Biochemist: The target is a protein containing a phosphoribulokinase/uridine kinase domain. Where does our 70-residue minibinder sit?

Structural biologist: On a patch of strands and neighbouring loops. All structures and outcomes here are model predictions, so experiments might show something different.

Biochemist: The target sequence is: MIKILGDKKIFKKEHFKIKDLILPKIIKKYYHCNMVVTIGGESGTGKTEVASLLQESLWENNRIRCKIIHEDDYYIVLWNERNKLRKKSGINSVGMNEIDWLKINKIVDDFKNEKKKLYVQRIHKYTNSIEYVITNSKYIDILIIEGLYTNNLDRKDFGIYLEGTYKDTKKFREERQKEVINNFRIKVLKQEHKEVLKTKKMSDLIIPFLNKVK

The starting binder is: QFPPFKTREDLPPGEGVVVIDKNGKLLQLIPPSDDDDDDAEVFFNTSIDDLNFDDDDDEDLLEFLRSIVQ

The predicted pose of the binder on its target:
Amino acid sequence: MIKILGDKKIFKKEHFKIKDLILPKIIKKYYHCNMVVTIGGESGTGKTEVASLLQESLWENNRIRCKIIHEDDYYIVLWNERNKLRKKSGINSVGMNEIDWLKINKIVDDFKNEKKKLYVQRIHKYTNSIEYVITNSKYIDILIIEGLYTNNLDRKDFGIYLEGTYKDTKKFREERQKEVINNFRIKVLKQEHKEVLKTKKMSDLIIPFLNKVK
Amino acid sequence: QFPPFKTREDLPPGEGVVVIDKNGKLLQLIPPSDDDDDDAEVFFNTSIDDLNFDDDDDEDLLEFLRSIVQ
């Protein structure tokens, strides 16, 4: 049983299809070295669900062990304070610069340098407490890093971009019920769209949005 | 309101956990363990100075704890 940390996952048939498209590409590139895979794209494109399905399939089919890192756990400003600062600083403050890339890059560097222990951050959104999972890097074959802007990460070995704009994903985002839908959230989603799109050219595999609403 | 505390049974073998509050106070520490250690230690609301680290392998963990605990 996979314990779900963070946001609730809802697995759709499209997520399994996306996993099936990606899985052979990862296996082809895997050479029994520490491999970093990024999964990027806008909110609601299924990044977290696809990461979980890949982790499960790589273990079940190939005995390849994956550790998943969530970009959402590495915001410089904690969840409850983030929108307050965005309103104060203006909507153009929304984007890649909100992420603590120093912490993410350190984990990637430690993983690639085969440091014995990795310290993986998780944030408890409602209490703002910080959890660090201490894991032995020798039991990790693939580090999967999923989040909006992850294809901006220079030291990735394979970057996956899930297409889908905030308009495409509206229905799925509403089903998850994890966000307050208001005019400010729409402004954030529009700005995230602009910032995420900048990472597409740095991706190795682009997956079209499979559940396009006519 | 505090996060749900973990037990050794909640963690995969070989993993540990450190939990701090928003102010850097150490709330929980479960050191990594490679086996089903029935007397595995779980620490609550303790000072780093009170932790018994006699092993050179624990020096990395000590350095990490000093970097995040206030």

Substitutions are in the binder, and their contact partners are in the target. Each variant is compared with the parent sequence, the best so far, which changes only when beaten.

Phenylalanine 2 to valine, proline 3 to glutamate and phenylalanine 64 to glutamine replace residues that graze Thr127, rest on His124 and cover Tyr119 and Tyr132, respectively. Does binding improve?

Structural biologist: No, it is predicted to worsen. The contacts with His124 and Tyr132 from those positions disappear, plausibly costing nonpolar packing.

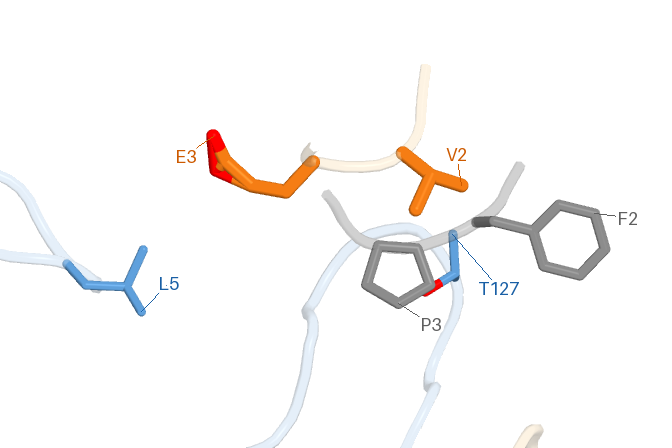
Proline 3 to glutamate and phenylalanine 2 to valine near Leu5 and Thr127, with old side chains gray (overlaid on the new pose), new ones orange and target residues blue. Each close-up shows one of several predicted models, with close polar atoms joined by dashes; the text follows the consensus of the predictions, so the two can differ.

Biochemist: Take valine 18 to isoleucine, isoleucine 20 to leucine, serine 33 to alanine and leucine 61 to isoleucine. Binder Val18 touches Ile134, Ile20 touches Ile130 and Tyr132, Ser33 has no partner, and Leu61 skims Tyr119 and Ile134. Favourable or unfavourable?

Structural biologist: Neither; the prediction looks neutral. Binder Ile18 adds packing on Tyr119 and Tyr132, and Ile61 meets Lys117 and Ile134, but Leu20 keeps only its backbone hydrogen bond to Ile130. Gains and losses may cancel.

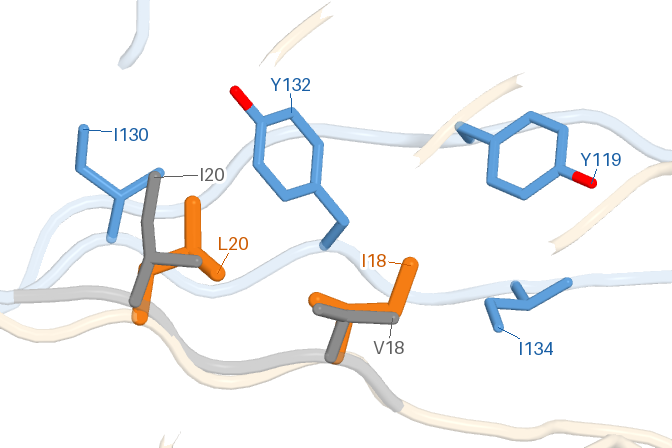
Valine 18 to isoleucine and isoleucine 20 to leucine, with Tyr119, Ile130, Tyr132 and Ile134.

Biochemist: Binder Gln1 and Phe2 brush Thr127, and Lys6 pairs with Glu131. With glutamine 1 to glutamate, phenylalanine 2 to tyrosine and lysine 6 to arginine, does it hold differently?

Structural biologist: Not really, as modelled. Arginine preserves the salt bridge, and the other two remain peripheral.

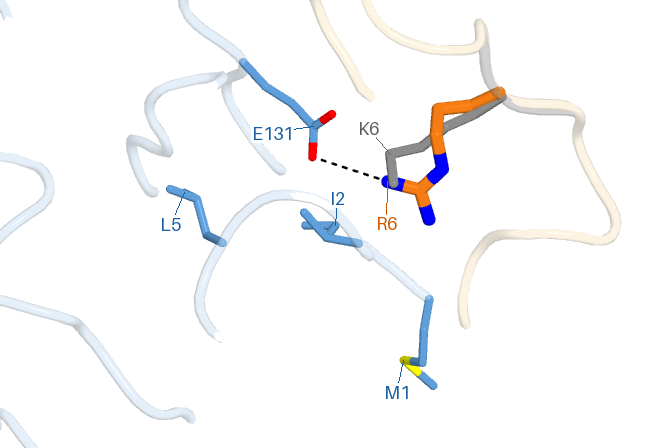
Lysine 6 to arginine, with Leu5 and Glu131.

Biochemist: Binder Glu15 engages Lys67 and Thr135, Lys22 touches Asn128, Asp60 bonds to Lys115 and Tyr119, and Ile68 meets Tyr132. Do glutamate 15 to arginine, lysine 22 to glutamate, aspartate 60 to asparagine and isoleucine 68 to valine compromise binding?

Structural biologist: Yes, severely, in the prediction. Two salt bridges vanish and arginine puts positive charge beside Lys67, probably outweighing a new hydrogen bond to Asn128.

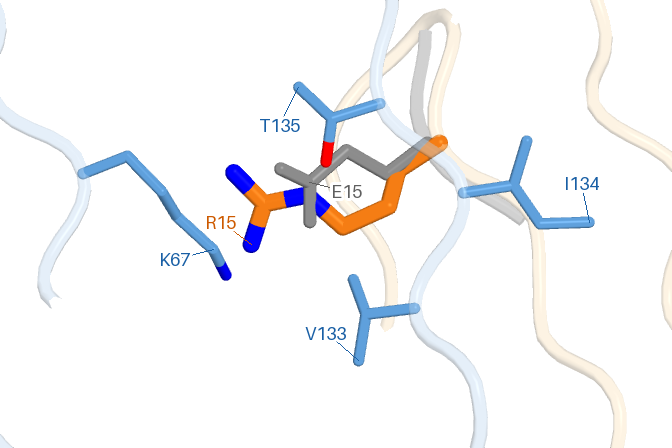
Glutamate 15 to arginine, with Lys67 and Thr135.

Biochemist: Next come aspartate 57 to tryptophan, leucine 61 to isoleucine and phenylalanine 64 to valine. Binder Asp57 pairs with Lys116, and the others face the Tyr119 region. Upgrade or downgrade?

Structural biologist: A large predicted downgrade. Tryptophan finds no steady partner, and binder Asp60 loses Lys115. Valine still reaches both tyrosines, though presumably covering less.

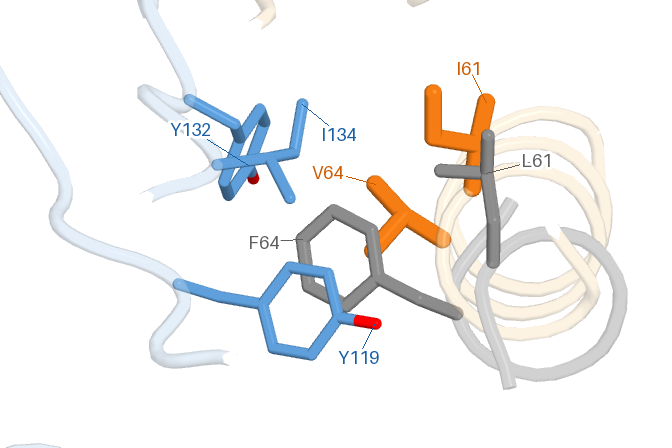
Phenylalanine 64 to valine and leucine 61 to isoleucine, with Tyr119, Tyr132 and Ile134.

Biochemist: Are glutamine 1 to histidine, aspartate 10 to serine, isoleucine 20 to alanine and phenylalanine 64 to aspartate likely to hurt? The first two originals graze Thr127 and Lys3; the others share Tyr132.

Structural biologist: Yes, they are expected to. Binder Asp64 bonds to Lys115 and Tyr119, but neither it nor Ala20 packs on Tyr132. The polar gains apparently fail to compensate.

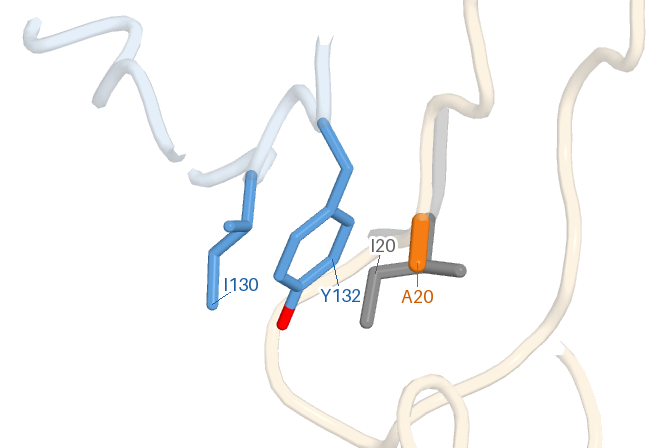
Isoleucine 20 to alanine, with Ile130 and Tyr132.

Biochemist: Binder Glu15 holds Lys67, Asp21 and Lys22 lie by Asn128, and Pro32 rests on Ile134. Do glutamate 15 to alanine, aspartate 21 to methionine, lysine 22 to arginine and proline 32 to alanine improve binding?

Structural biologist: No, the prediction is far worse, with no reliable placement. Alanine cannot pair with Lys67, which is one possible cause.

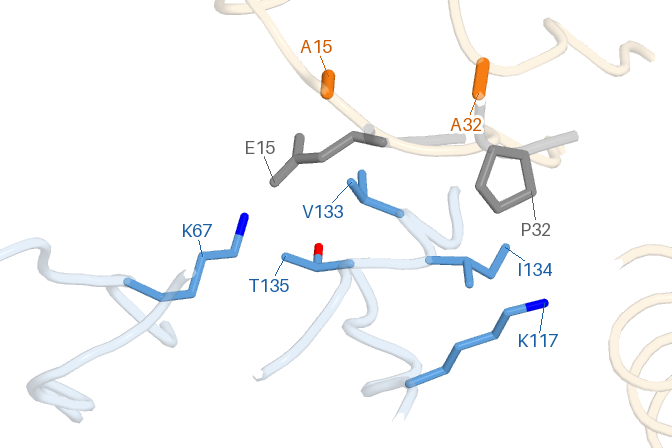
Glutamate 15 to alanine and proline 32 to alanine, with Lys67, Ile134 and Thr135.

Biochemist: Are valine 19 to tyrosine, lysine 22 to glutamine and proline 32 to valine favourable? The originals touch Glu131, Asn128 and Ile134, respectively.

Structural biologist: Unfavourable, by prediction. Tyrosine gains His124 and a hydrogen bond to Glu131, valine adds Lys117, and glutamine loosens from Asn128. These contacts don't readily explain the decline.

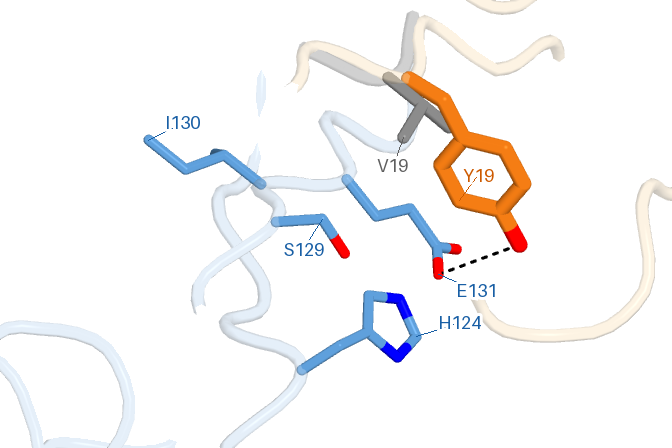
Valine 19 to tyrosine, with His124 and Glu131.

Biochemist: Binder Val17 meets Glu131, Ile20 meets Ile130 and Tyr132, and Pro32 meets Ile134. Do valine 17 to lysine, isoleucine 20 to tryptophan and proline 32 to tyrosine change its hold?

Structural biologist: Yes, it is predicted to lose hold badly, with no trustworthy pose. Two large rings may crowd the paired strands.

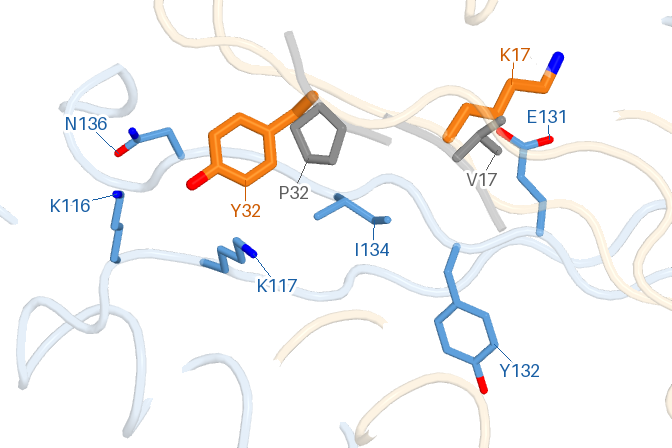
Proline 32 to tyrosine and valine 17 to lysine, with Lys117, Glu131 and Ile134.

Biochemist: Do lysine 6 to tyrosine, valine 18 to isoleucine, lysine 22 to proline and leucine 61 to isoleucine compromise binding? The originals pair with Glu131, touch Ile134, touch Asn128, and skim Tyr119 and Ile134, respectively.

Structural biologist: No, they strengthen predicted binding, and all four enter the parent sequence. Binder Tyr6 hydrogen-bonds to Glu131, Ile18 spans Tyr119, Tyr132 and Ile134, Pro22 keeps Asn128, and Ile61 meets Lys117 and Ile134. Fuller packing may help, but both isoleucines also appeared in a neutral variant, so credit stays shared.

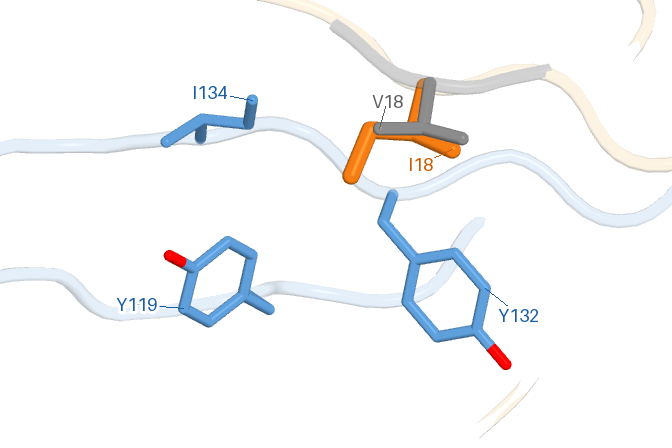
Valine 18 to isoleucine, with Tyr119, Tyr132 and Ile134.

Biochemist: Binder Phe2 grazes Thr127, Gly16 bonds to Ile134's backbone, Asp57 holds Lys116 and Lys117, and Phe64 covers both tyrosines. Are phenylalanine 2 to histidine, glycine 16 to tyrosine, aspartate 57 to serine and phenylalanine 64 to glutamate an upgrade?

Structural biologist: A steep predicted downgrade, without a dependable pose. Removing a salt bridge, losing aromatic packing and adding bulk to the strand could each contribute.

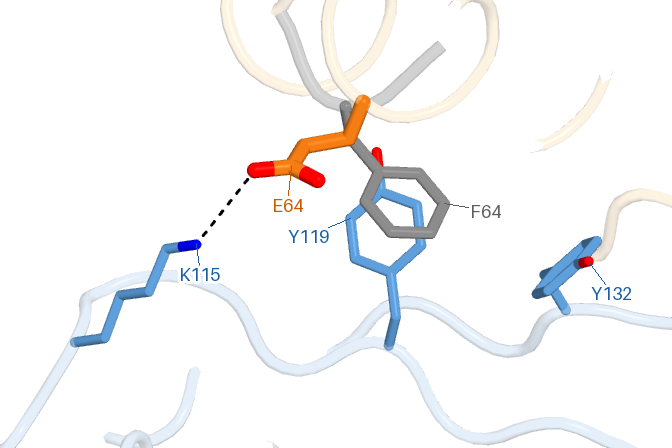
Phenylalanine 64 to glutamate, with Lys115, Tyr119 and Tyr132.

Biochemist: Would tyrosine 6 to phenylalanine, glycine 16 to tyrosine and valine 19 to threonine hurt? Binder Tyr6 and Val19 contact Glu131, while Gly16 pairs with Ile134.

Structural biologist: Yes, greatly, according to the prediction. Phenylalanine lacks the hydroxyl that bonded to Glu131, and threonine makes only glancing contact. Binder Tyr16 keeps the backbone bond, but Ile18 loses both target tyrosines, suggesting a shifted strand.

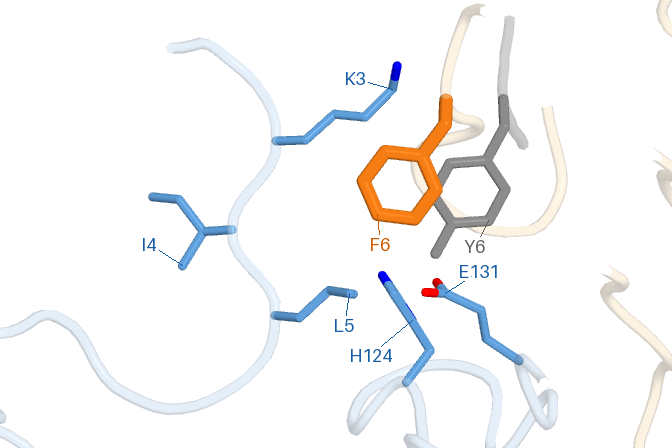
Tyrosine 6 to phenylalanine, with Lys3, Leu5 and Glu131.

Biochemist: Binder Phe5 has no partner, Ile20 bonds to Ile130, Asp60 now pairs with Lys117, and Ile61 touches Lys117 and Ile134. Do phenylalanine 5 to tyrosine, isoleucine 20 to methionine, aspartate 60 to phenylalanine and isoleucine 61 to glutamate improve binding?

Structural biologist: No, computed binding falls. Methionine packs on Ile130 and Tyr132, and phenylalanine on Tyr119. Glutamate takes over the Lys117 salt bridge but gives up Ile134, perhaps a poor trade.

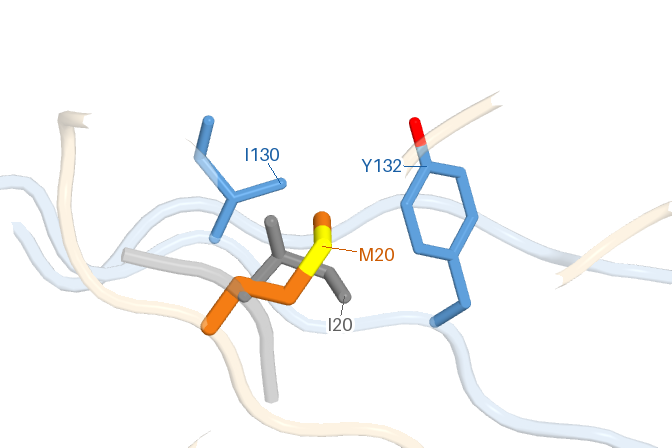
Isoleucine 20 to methionine, with Ile130 and Tyr132.

Biochemist: Are glycine 16 to tryptophan, leucine 29 to aspartate and proline 32 to valine favourable? All three originals adjoin Ile134, and the proline also touches Lys117.

Structural biologist: Strongly unfavourable in the prediction, with no convincing placement. Bulk and charge may both be unwelcome around nonpolar Ile134.

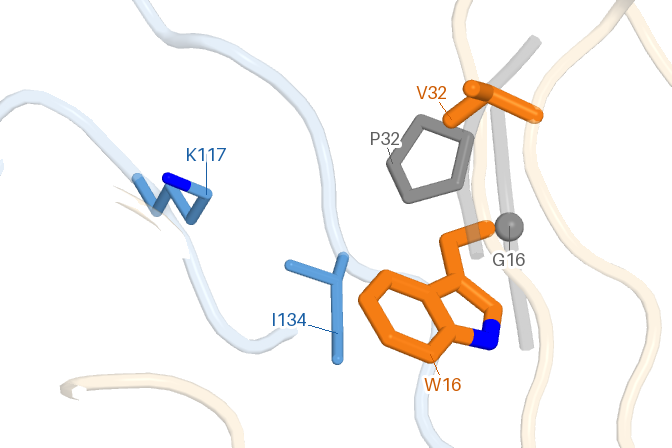
Glycine 16 to tryptophan and proline 32 to valine, with Lys117 and Ile134.

Biochemist: Binder Ile20 bonds to Ile130, Ser47 has no partner, and Asp58 pairs with Lys117. With isoleucine 20 to leucine, serine 47 to aspartate and aspartate 58 to asparagine, does it hold differently?

Structural biologist: Yes, it is predicted to hold better, and this becomes the parent sequence. Leucine keeps the backbone bond, binder Asp47 makes no steady contact, and Asn58 gives up the salt bridge. The contacts leave the gain unexplained.

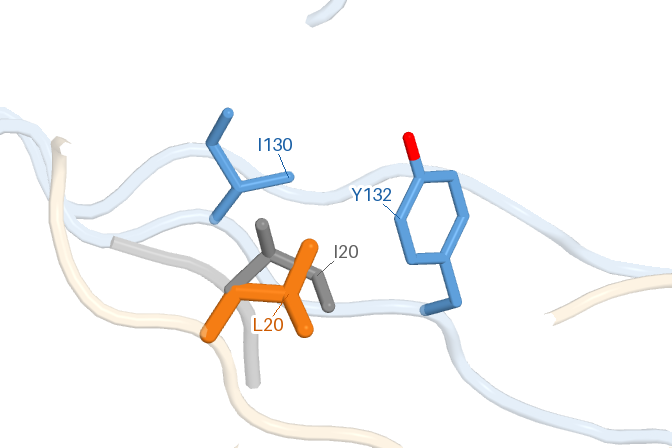
Isoleucine 20 to leucine, with Ile130 and Tyr132.

Biochemist: Do proline 4 to glutamate, phenylalanine 5 to leucine and isoleucine 48 to valine compromise binding? None of the originals contacts the target steadily.

Structural biologist: No, predicted binding is about unchanged. Glutamate picks up Lys3, including a backbone hydrogen bond, but these loop positions seem peripheral.

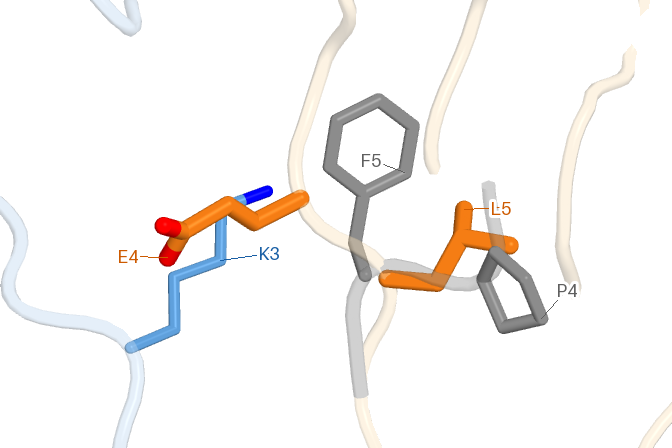
Proline 4 to glutamate and phenylalanine 5 to leucine near Lys3, with the old binder overlaid on the new pose.

Biochemist: Binder Tyr6 touches Lys3 and Glu131, Ile18 spans Tyr119, Tyr132 and Ile134, and Pro22 meets Asn128. Are tyrosine 6 to asparagine, isoleucine 18 to arginine and proline 22 to valine an upgrade?

Structural biologist: A large predicted downgrade, with no credible pose. Arginine would push charge into a hydrophobic cluster, a plausible cause among the three.

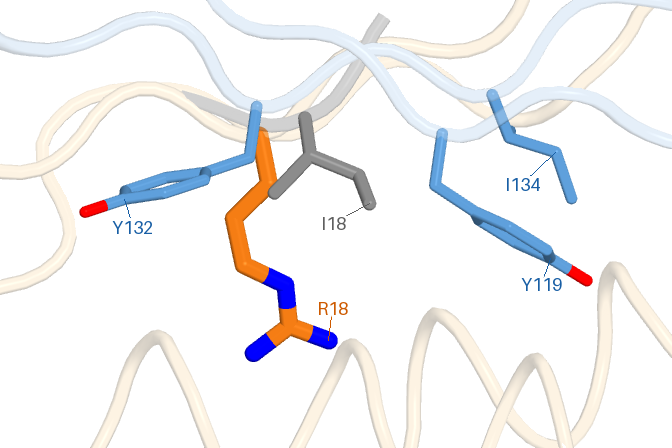
Isoleucine 18 to arginine, with Tyr119, Tyr132 and Ile134.

Biochemist: Which design comes out best?

Structural biologist: The one with binder Tyr6, Ile18, Leu20, Pro22, Asp47, Asn58 and Ile61. It has a confidently modelled interface and is predicted to bind better than the start.

Its sequence is: QFPPFYTREDLPPGEGVIVLDPNGKLLQLIPPSDDDDDDAEVFFNTDIDDLNFDDDDNEDILEFLRSIVQ

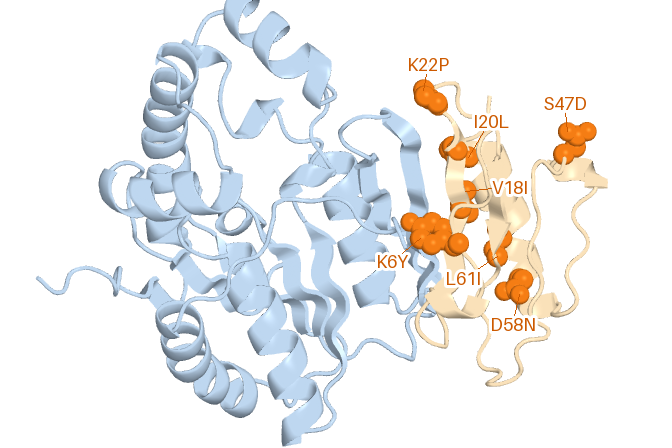
The final complex, with the target pale blue, the binder pale orange and side chains differing from the start as orange spheres.

Biochemist: What does this target want from a binder?

Structural biologist: The predictions favor a strand whose positions 16, 18 and 20 pair with the backbone of target Ile134, Tyr132 and Ile130, using glycine, isoleucine and leucine. Binder Ile18, Pro32, Ile61, Phe64 and Ile68 supply nonpolar cover for target Tyr119, Tyr132 and Ile134. Around them, acidic binder residues 15, 57 and 60 meet target Lys67, Lys116 and Lys117, while binder Tyr6 and Val19 meet Glu131, and Pro22 rests on Asn128.

The predictions argue against bulky rings at binder position 16, charge at 18, removing those acids or replacing Phe64 with something small or polar. Substitutions always came in groups, so each single-position preference remains an inference.